Student: A loop serine on bacterial L-dopachrome isomerase sits among three aromatic side chains of a designed nanobody. Here are the two chains.

Target: MPYLHVHTNVVVGNHTDFLTLCSQATAAALSKPESYVMVELSDQQSMLFAGSDMPLAFVELKSLGLTTGQTAALSKQISELLCEQLHIDPARIYIEFAAPERAMFGWKGGTF

Starting nanobody: EVQLVESGGGLVQAGGSLRLSCVASGIILSRYAMAWYRQPPGNERDWVATIIRDFTFYADSVKGRFTVSRDNAKNTLYLQMNSLEPEDTATYYCWDAYNGIWGQGTLVTVSS

Here is the predicted structure of the unmutated complex.
């Protein structure tokens, strides 16, 4: 049920490798099986933060049952991953976390 | 069938060290994201450390004190815990992110 979307102005050289790493990291970080993880990358986007186009990212993580007790650790893990892989300063990374209500989240022709 | 069996927990004095093991069967550990979680008495499970390929990530509360590693020949995940503190008291679980499988847990008690 997790969905991770990375928006960045950086060029990601190997999309498949980056997506695979993000998928594995998301499953590990949320204690959810990777078979339910969806990952999306939007690289080379036109983006500005604080008036600058230096490397930056906006990340969305949606997961059923996500709690505020988890988000500090998730923010750190995602920021470290992006810093290590894409060389983005953590101060230029925003992350939005969401825990959709089950009835508002569809899968396999139904809701959860 | 995938199984994870943790061991190495016990009673230790503050400042001491322990090494936890998680032996896997039914999977090849080196191919997947693996994590350690801990559940302090009366609390929720908290993320501790993750290993993906050569990358390791740590919760701030354990960084510099704990080291996650694996031995591919023994199909075993390790958590080396040094400079233990009473707040490290918890049941420690290994997590196979690919299959969504927890081990049974091993109790660590740190006395002052």

How do they fit together?

Tutor: Every structure and binding effect we discuss is a computed prediction, not a measurement. Numbering runs sequentially along each chain, without an antibody scheme. Your serine is target S31, surrounded by binder Y37, W95 and W102. The binder's CDR2 loop lies across target helices bearing L21, Q24 and L81, while CDR3 follows the target from A27 to E34. We compare each variant with the template, meaning the best design so far.

Student: What does F55E do in the binder's CDR2?

Tutor: It brings a large predicted loss. Binder F55 rests against target L21, E84 and Q85, whereas the variant has no reliable bound arrangement. Glutamate probably suits this spot poorly because it puts a negative charge beside both a hydrophobic leucine and another glutamate.

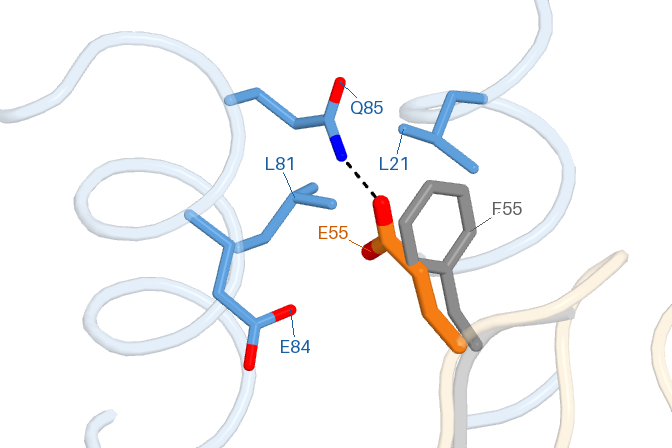
Binder replacement F55E near target L21, L81, E84 and Q85, with the old side chain gray, the new one orange and target residues blue. Here and below, any dashes link polar atoms that lie close in one sampled model; the text follows the consensus of the predictions, so the two can differ.

Student: And N99P, in CDR3?

Tutor: Predicted affinity falls sharply. Binder N99 only grazes target P33, yet with proline the nanobody cannot be placed with confidence. That faint contact hardly explains the loss. Proline restricts the backbone and removes its amide hydrogen, so it may disturb the loop's shape.

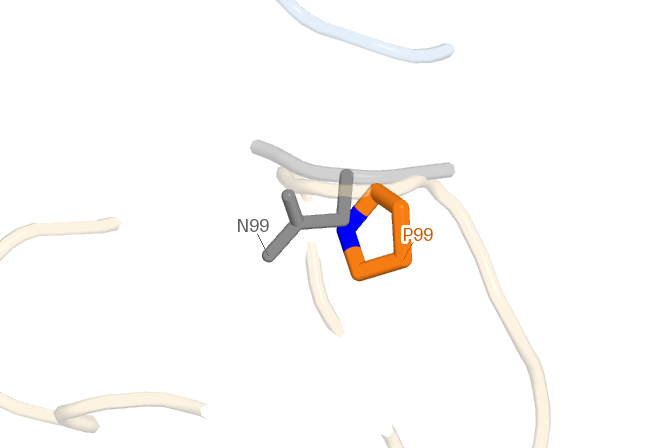
Binder replacement N99P, with no target residue near enough to be drawn.

Student: What about N99Y at the same position?

Tutor: That variant is far inferior by the score. The light touch on target P33 again gives way to an uncertain complex. Since two very different replacements fare badly, asparagine may support the conformation of CDR3, though the contacts don't establish this.

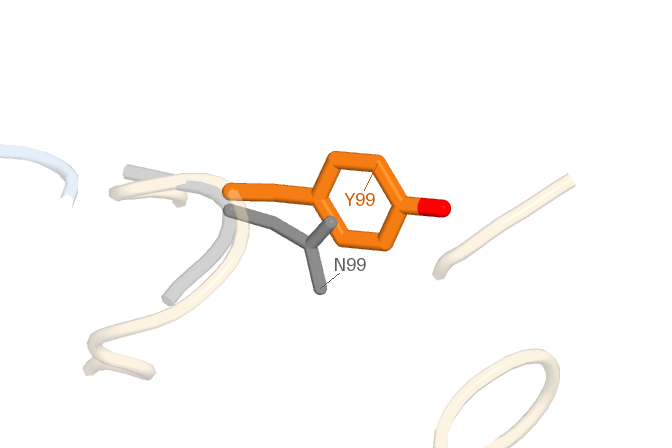
Binder replacement N99Y, shown without target residues because none lies close enough.

Student: How does its neighbor respond to G100V?

Tutor: The predicted effect is strongly negative. Binder G100 just brushes target P33, and no dependable binding geometry emerges with valine. Glycine takes little room and allows backbone angles that a branched residue resists, and either property could matter here.

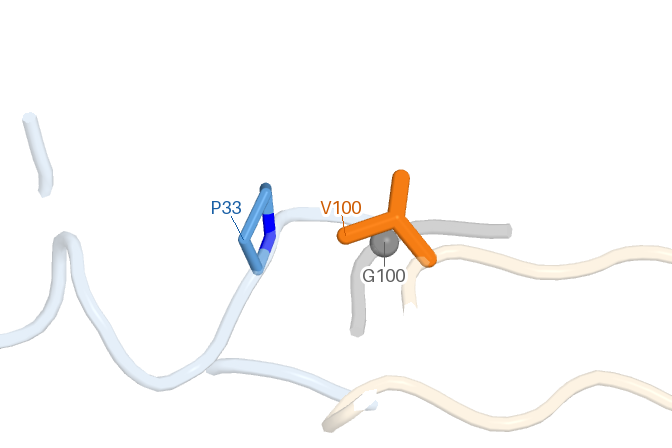
Binder replacement G100V beside target P33.

Student: Back in CDR2, what happens with I52L?

Tutor: Predicted affinity rises, and this variant becomes the template. Binder L52 lies against target L21, Q24 and A25, just as isoleucine does. The two side chains have the same size but branch at different carbons, so leucine presumably fits this helix surface more comfortably.

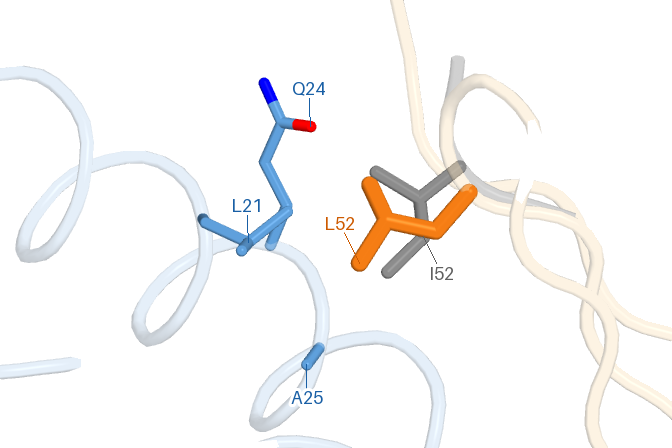
Binder replacement I52L with target L21, Q24 and A25.

Student: What about R53K/G100T, which alters both CDR2 and CDR3?

Tutor: It is expected to be a much weaker binder. In the template, binder R53 forms a salt bridge with target D17 and leans on L21, while binder G100 skims target P33. The variant's placement is too uncertain to read contacts from. Lysine keeps the charge but lacks arginine's broad, flat tip; still, this pair cannot tell us whether that matters.

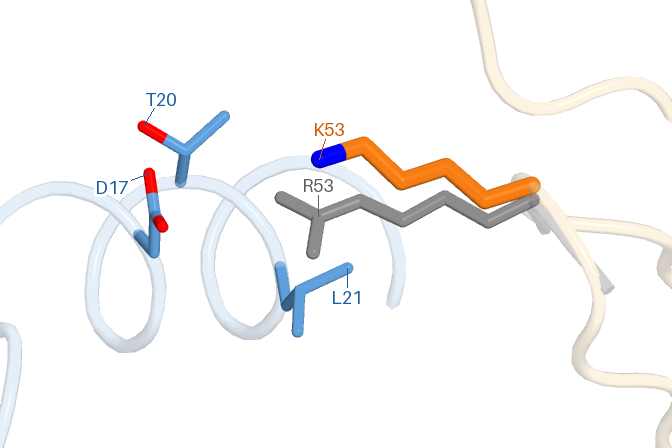
The R53K replacement in the binder, with target D17, T20 and L21.

Student: How does F55M fare?

Tutor: It gives a predicted gain and joins L52 in the template. Binder M55 keeps contact with target L21 and E84 and reaches L81, while the Q85 contact drops out in this model. Elsewhere, binder W95 now touches target A28. A flexible, nonpolar chain may settle between the two leucines better than a rigid ring, and a need for nonpolar contact would also explain the glutamate result.

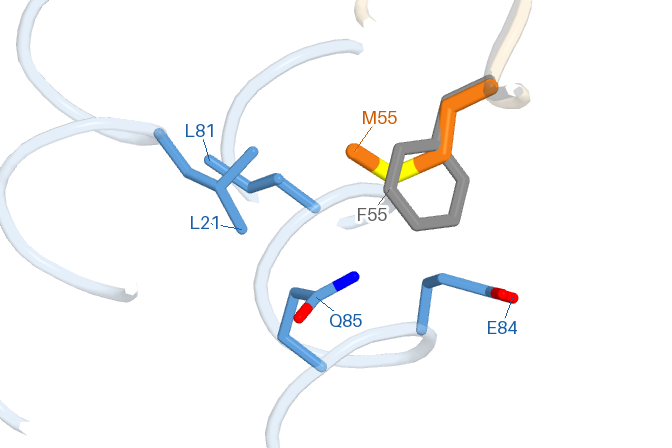
Binder replacement F55M among target L21, L81, E84 and Q85.

Student: What does G100T do alone?

Tutor: Predicted affinity drops steeply. Binder T100 makes fuller contact with target P33 than glycine does, but binder W95 loses both its own contact with that proline and its hydrogen bond to the backbone of target A27. Threonine seems to gain its contact at a neighbor's expense. It could also account for the R53K/G100T loss, leaving lysine's effect unknown.

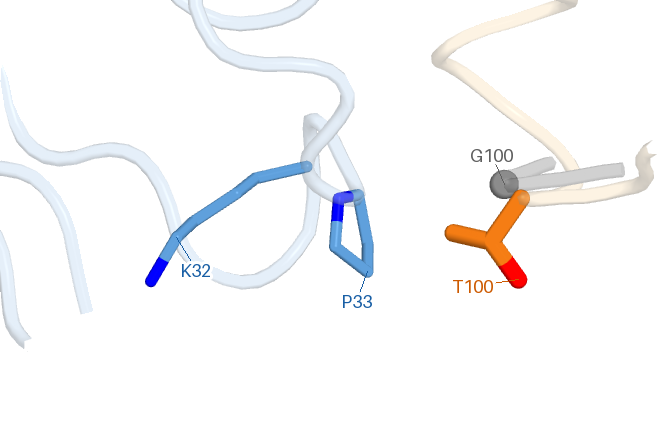
Binder replacement G100T next to target K32 and P33.

Student: And the CDR3 pair W95Y/Y98R?

Tutor: This variant is superior by the score, so the template takes on both replacements. Binder W95 hydrogen-bonds to the backbone of target A27 and contacts A28, S31, K32 and P33. The smaller Y95 sits against target S31 and K32 and hydrogen-bonds to their backbone. Meanwhile, binder Y98 scarcely reaches target E34, whereas R98 forms a salt bridge with it. That charge pairing is a plausible benefit, but neither replacement can be credited separately.

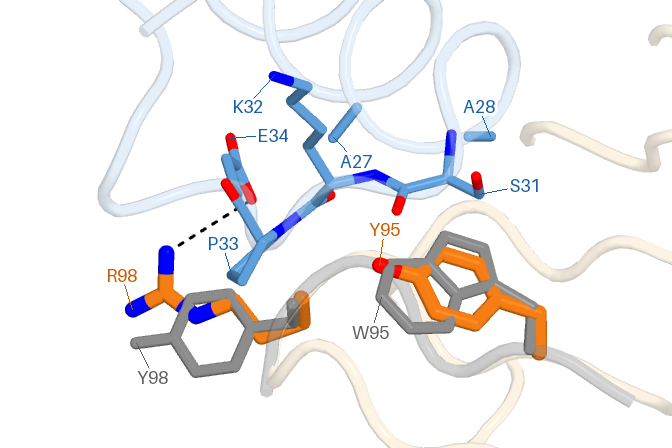
Binder replacements W95Y/Y98R with target A27, A28, S31, K32, P33 and E34.

Student: What comes of L52F?

Tutor: A large predicted loss. Binder F52 still meets target L21 and Q24 but gives up A25. The backbone of binder R31 also loses its hydrogen bond to target Q24, and binder R53 comes away from target L21. Taken with isoleucine and leucine, this suggests a shape-sensitive spot where an aromatic ring is too bulky.

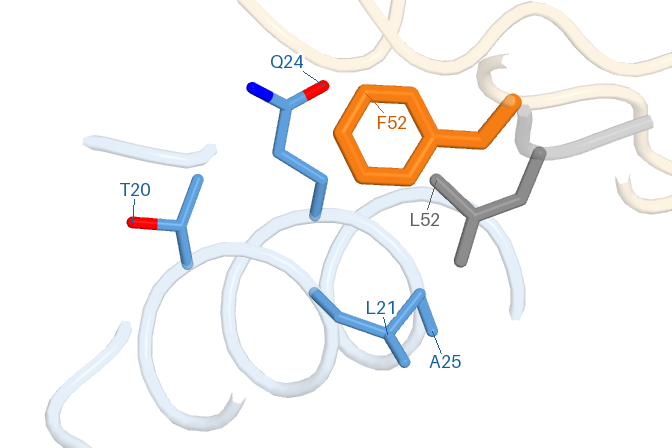
Binder replacement L52F with target T20, L21, Q24 and A25.

Student: How about Y58M/G100L, in CDR2 and CDR3?

Tutor: By the score, it is far inferior to the template. Binder Y58 has a marginal contact with target K76, and M58 has no consistent partner. Binder L100 presses on target P33, while binder Y95 loses its packing against target K32. This resembles G100T, with added bulk apparently disturbing position 95, although Y58M may contribute too.

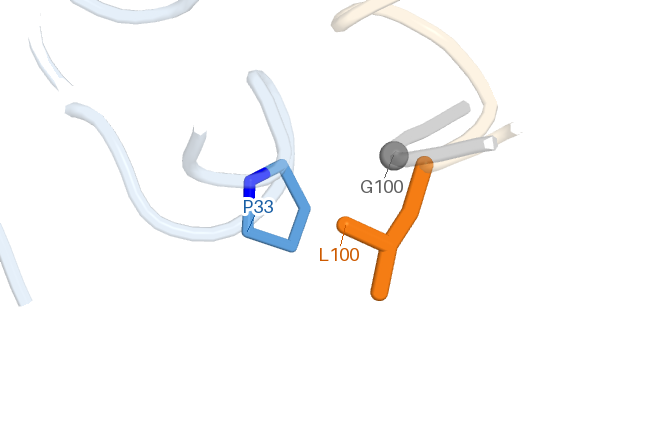
The G100L replacement in the binder, beside target P33.

Student: What is the effect of Y95P?

Tutor: The predicted effect is severely negative. Binder Y95 supplies packing and hydrogen bonds at target S31 and K32, and with proline no convincing complex appears. Proline lacks the reach of an aromatic side chain and may also distort the base of CDR3.

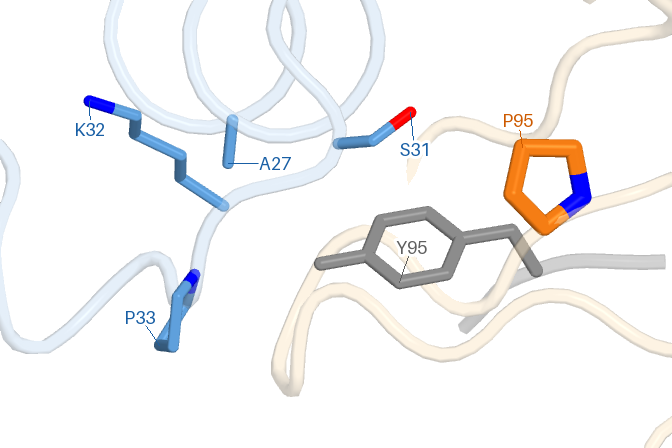
Binder replacement Y95P near target A27, S31, K32 and P33.

Student: And Y95S/G100A?

Tutor: This one is expected to bind far more weakly. Its position on the target is unresolved, so the new contacts are unknown. Serine keeps a hydroxyl but is probably too short to cover target S31 and K32 as tyrosine does, and alanine adds a methyl group near target P33. Either or both could be responsible.

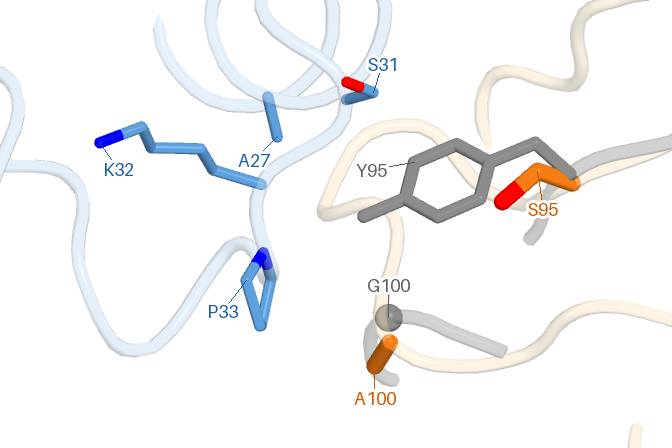
Binder variant Y95S/G100A laid onto the template's pose, with target A27, S31, K32 and P33.

Student: Staying in CDR3, what does A97H do?

Tutor: Predicted affinity falls a long way. Binder H97 keeps alanine's contacts with target A27 and A28 and its backbone hydrogen bond with E34. It even adds contact with target S31 and hydrogen bonds to the backbone of A27 and K32. However, the binder's framework residue Y37 loses its bonds to the backbone of target A28, A29 and S31, making a different bond to S31 instead. The larger side chain appears to displace interactions worth more than those it adds.

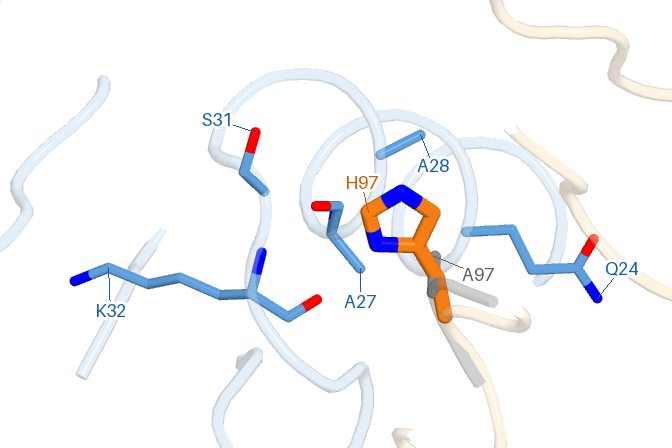
Binder replacement A97H with target Q24, A27, A28, S31 and K32.

Student: What about A35M, in CDR1?

Tutor: The predicted loss is large. Binder A35 hardly meets target A28, whereas methionine lies against it. But binder Y37 again takes up the alternative bond to target S31, losing those to the backbone of A29 and S31, and the backbone of binder A33 loses its bond to target Q24. The extra bulk may wedge the surfaces out of alignment.

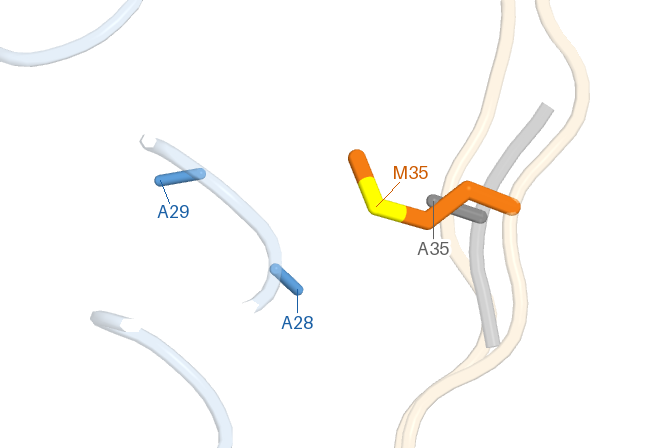
Binder replacement A35M beside target A28 and A29.

Student: How does Y95F compare?

Tutor: Predicted affinity is essentially unchanged, and the template keeps tyrosine. Binder F95 still covers target S31 and K32 but has no hydroxyl to bond with their backbone. The ring therefore seems to do most of the work, perhaps because those hydrogen bonds only repay the cost of taking polar groups out of water.

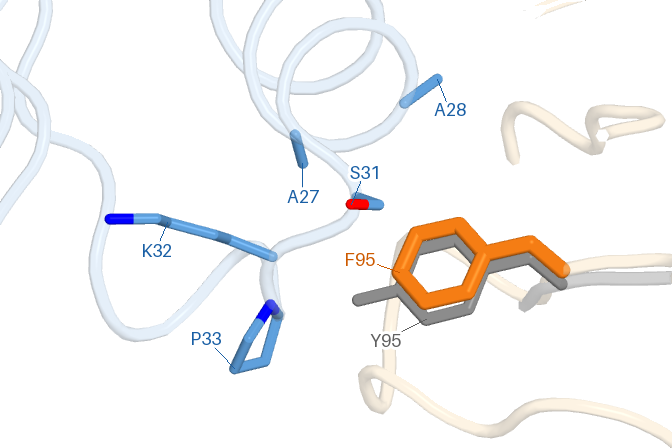
Binder replacement Y95F with target A27, A28, S31, K32 and P33.

Student: Which design comes out best overall?

Tutor: The one carrying I52L/F55M/W95Y/Y98R, which is expected to be a much stronger binder than the starting nanobody and has a confidently predicted interface.

Its sequence is: EVQLVESGGGLVQAGGSLRLSCVASGIILSRYAMAWYRQPPGNERDWVATILRDMTFYADSVKGRFTVSRDNAKNTLYLQMNSLEPEDTATYYCYDARNGIWGQGTLVTVSS

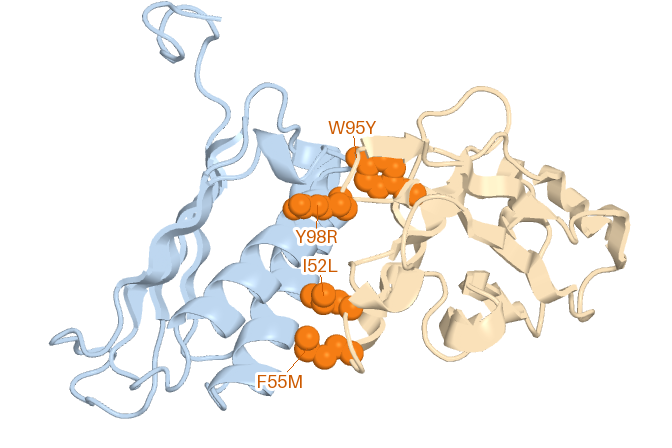
The whole final complex, with the target pale blue, the binder pale orange and side chains that differ from the start as orange spheres.

Student: So what does this target want from a binder?

Tutor: On the helices, the predictions favor nonpolar side chains of the appropriate shape: leucine at binder position 52 against target L21, Q24 and A25, and methionine at 55 against target L21 and L81. Binder W47 and F57 extend the packing around target Q77, though neither is varied here. At the target's S31 loop, they favor an aromatic ring at binder position 95, tyrosine or phenylalanine, with binder Y37 bonded to the target backbone.

The favored design also pairs charges: binder R53 with target D17, binder D60 with target K76, binder K63 with target E80, and binder R98 with target E34. The individual worth of these bridges is untested.

The predictions argue against a negative charge at binder position 55, a ring at 52 and proline at 95. They favor keeping binder N99 and leaving A35, A97 and G100 small, since added contact at those small positions repeatedly comes with the loss of existing interactions nearby.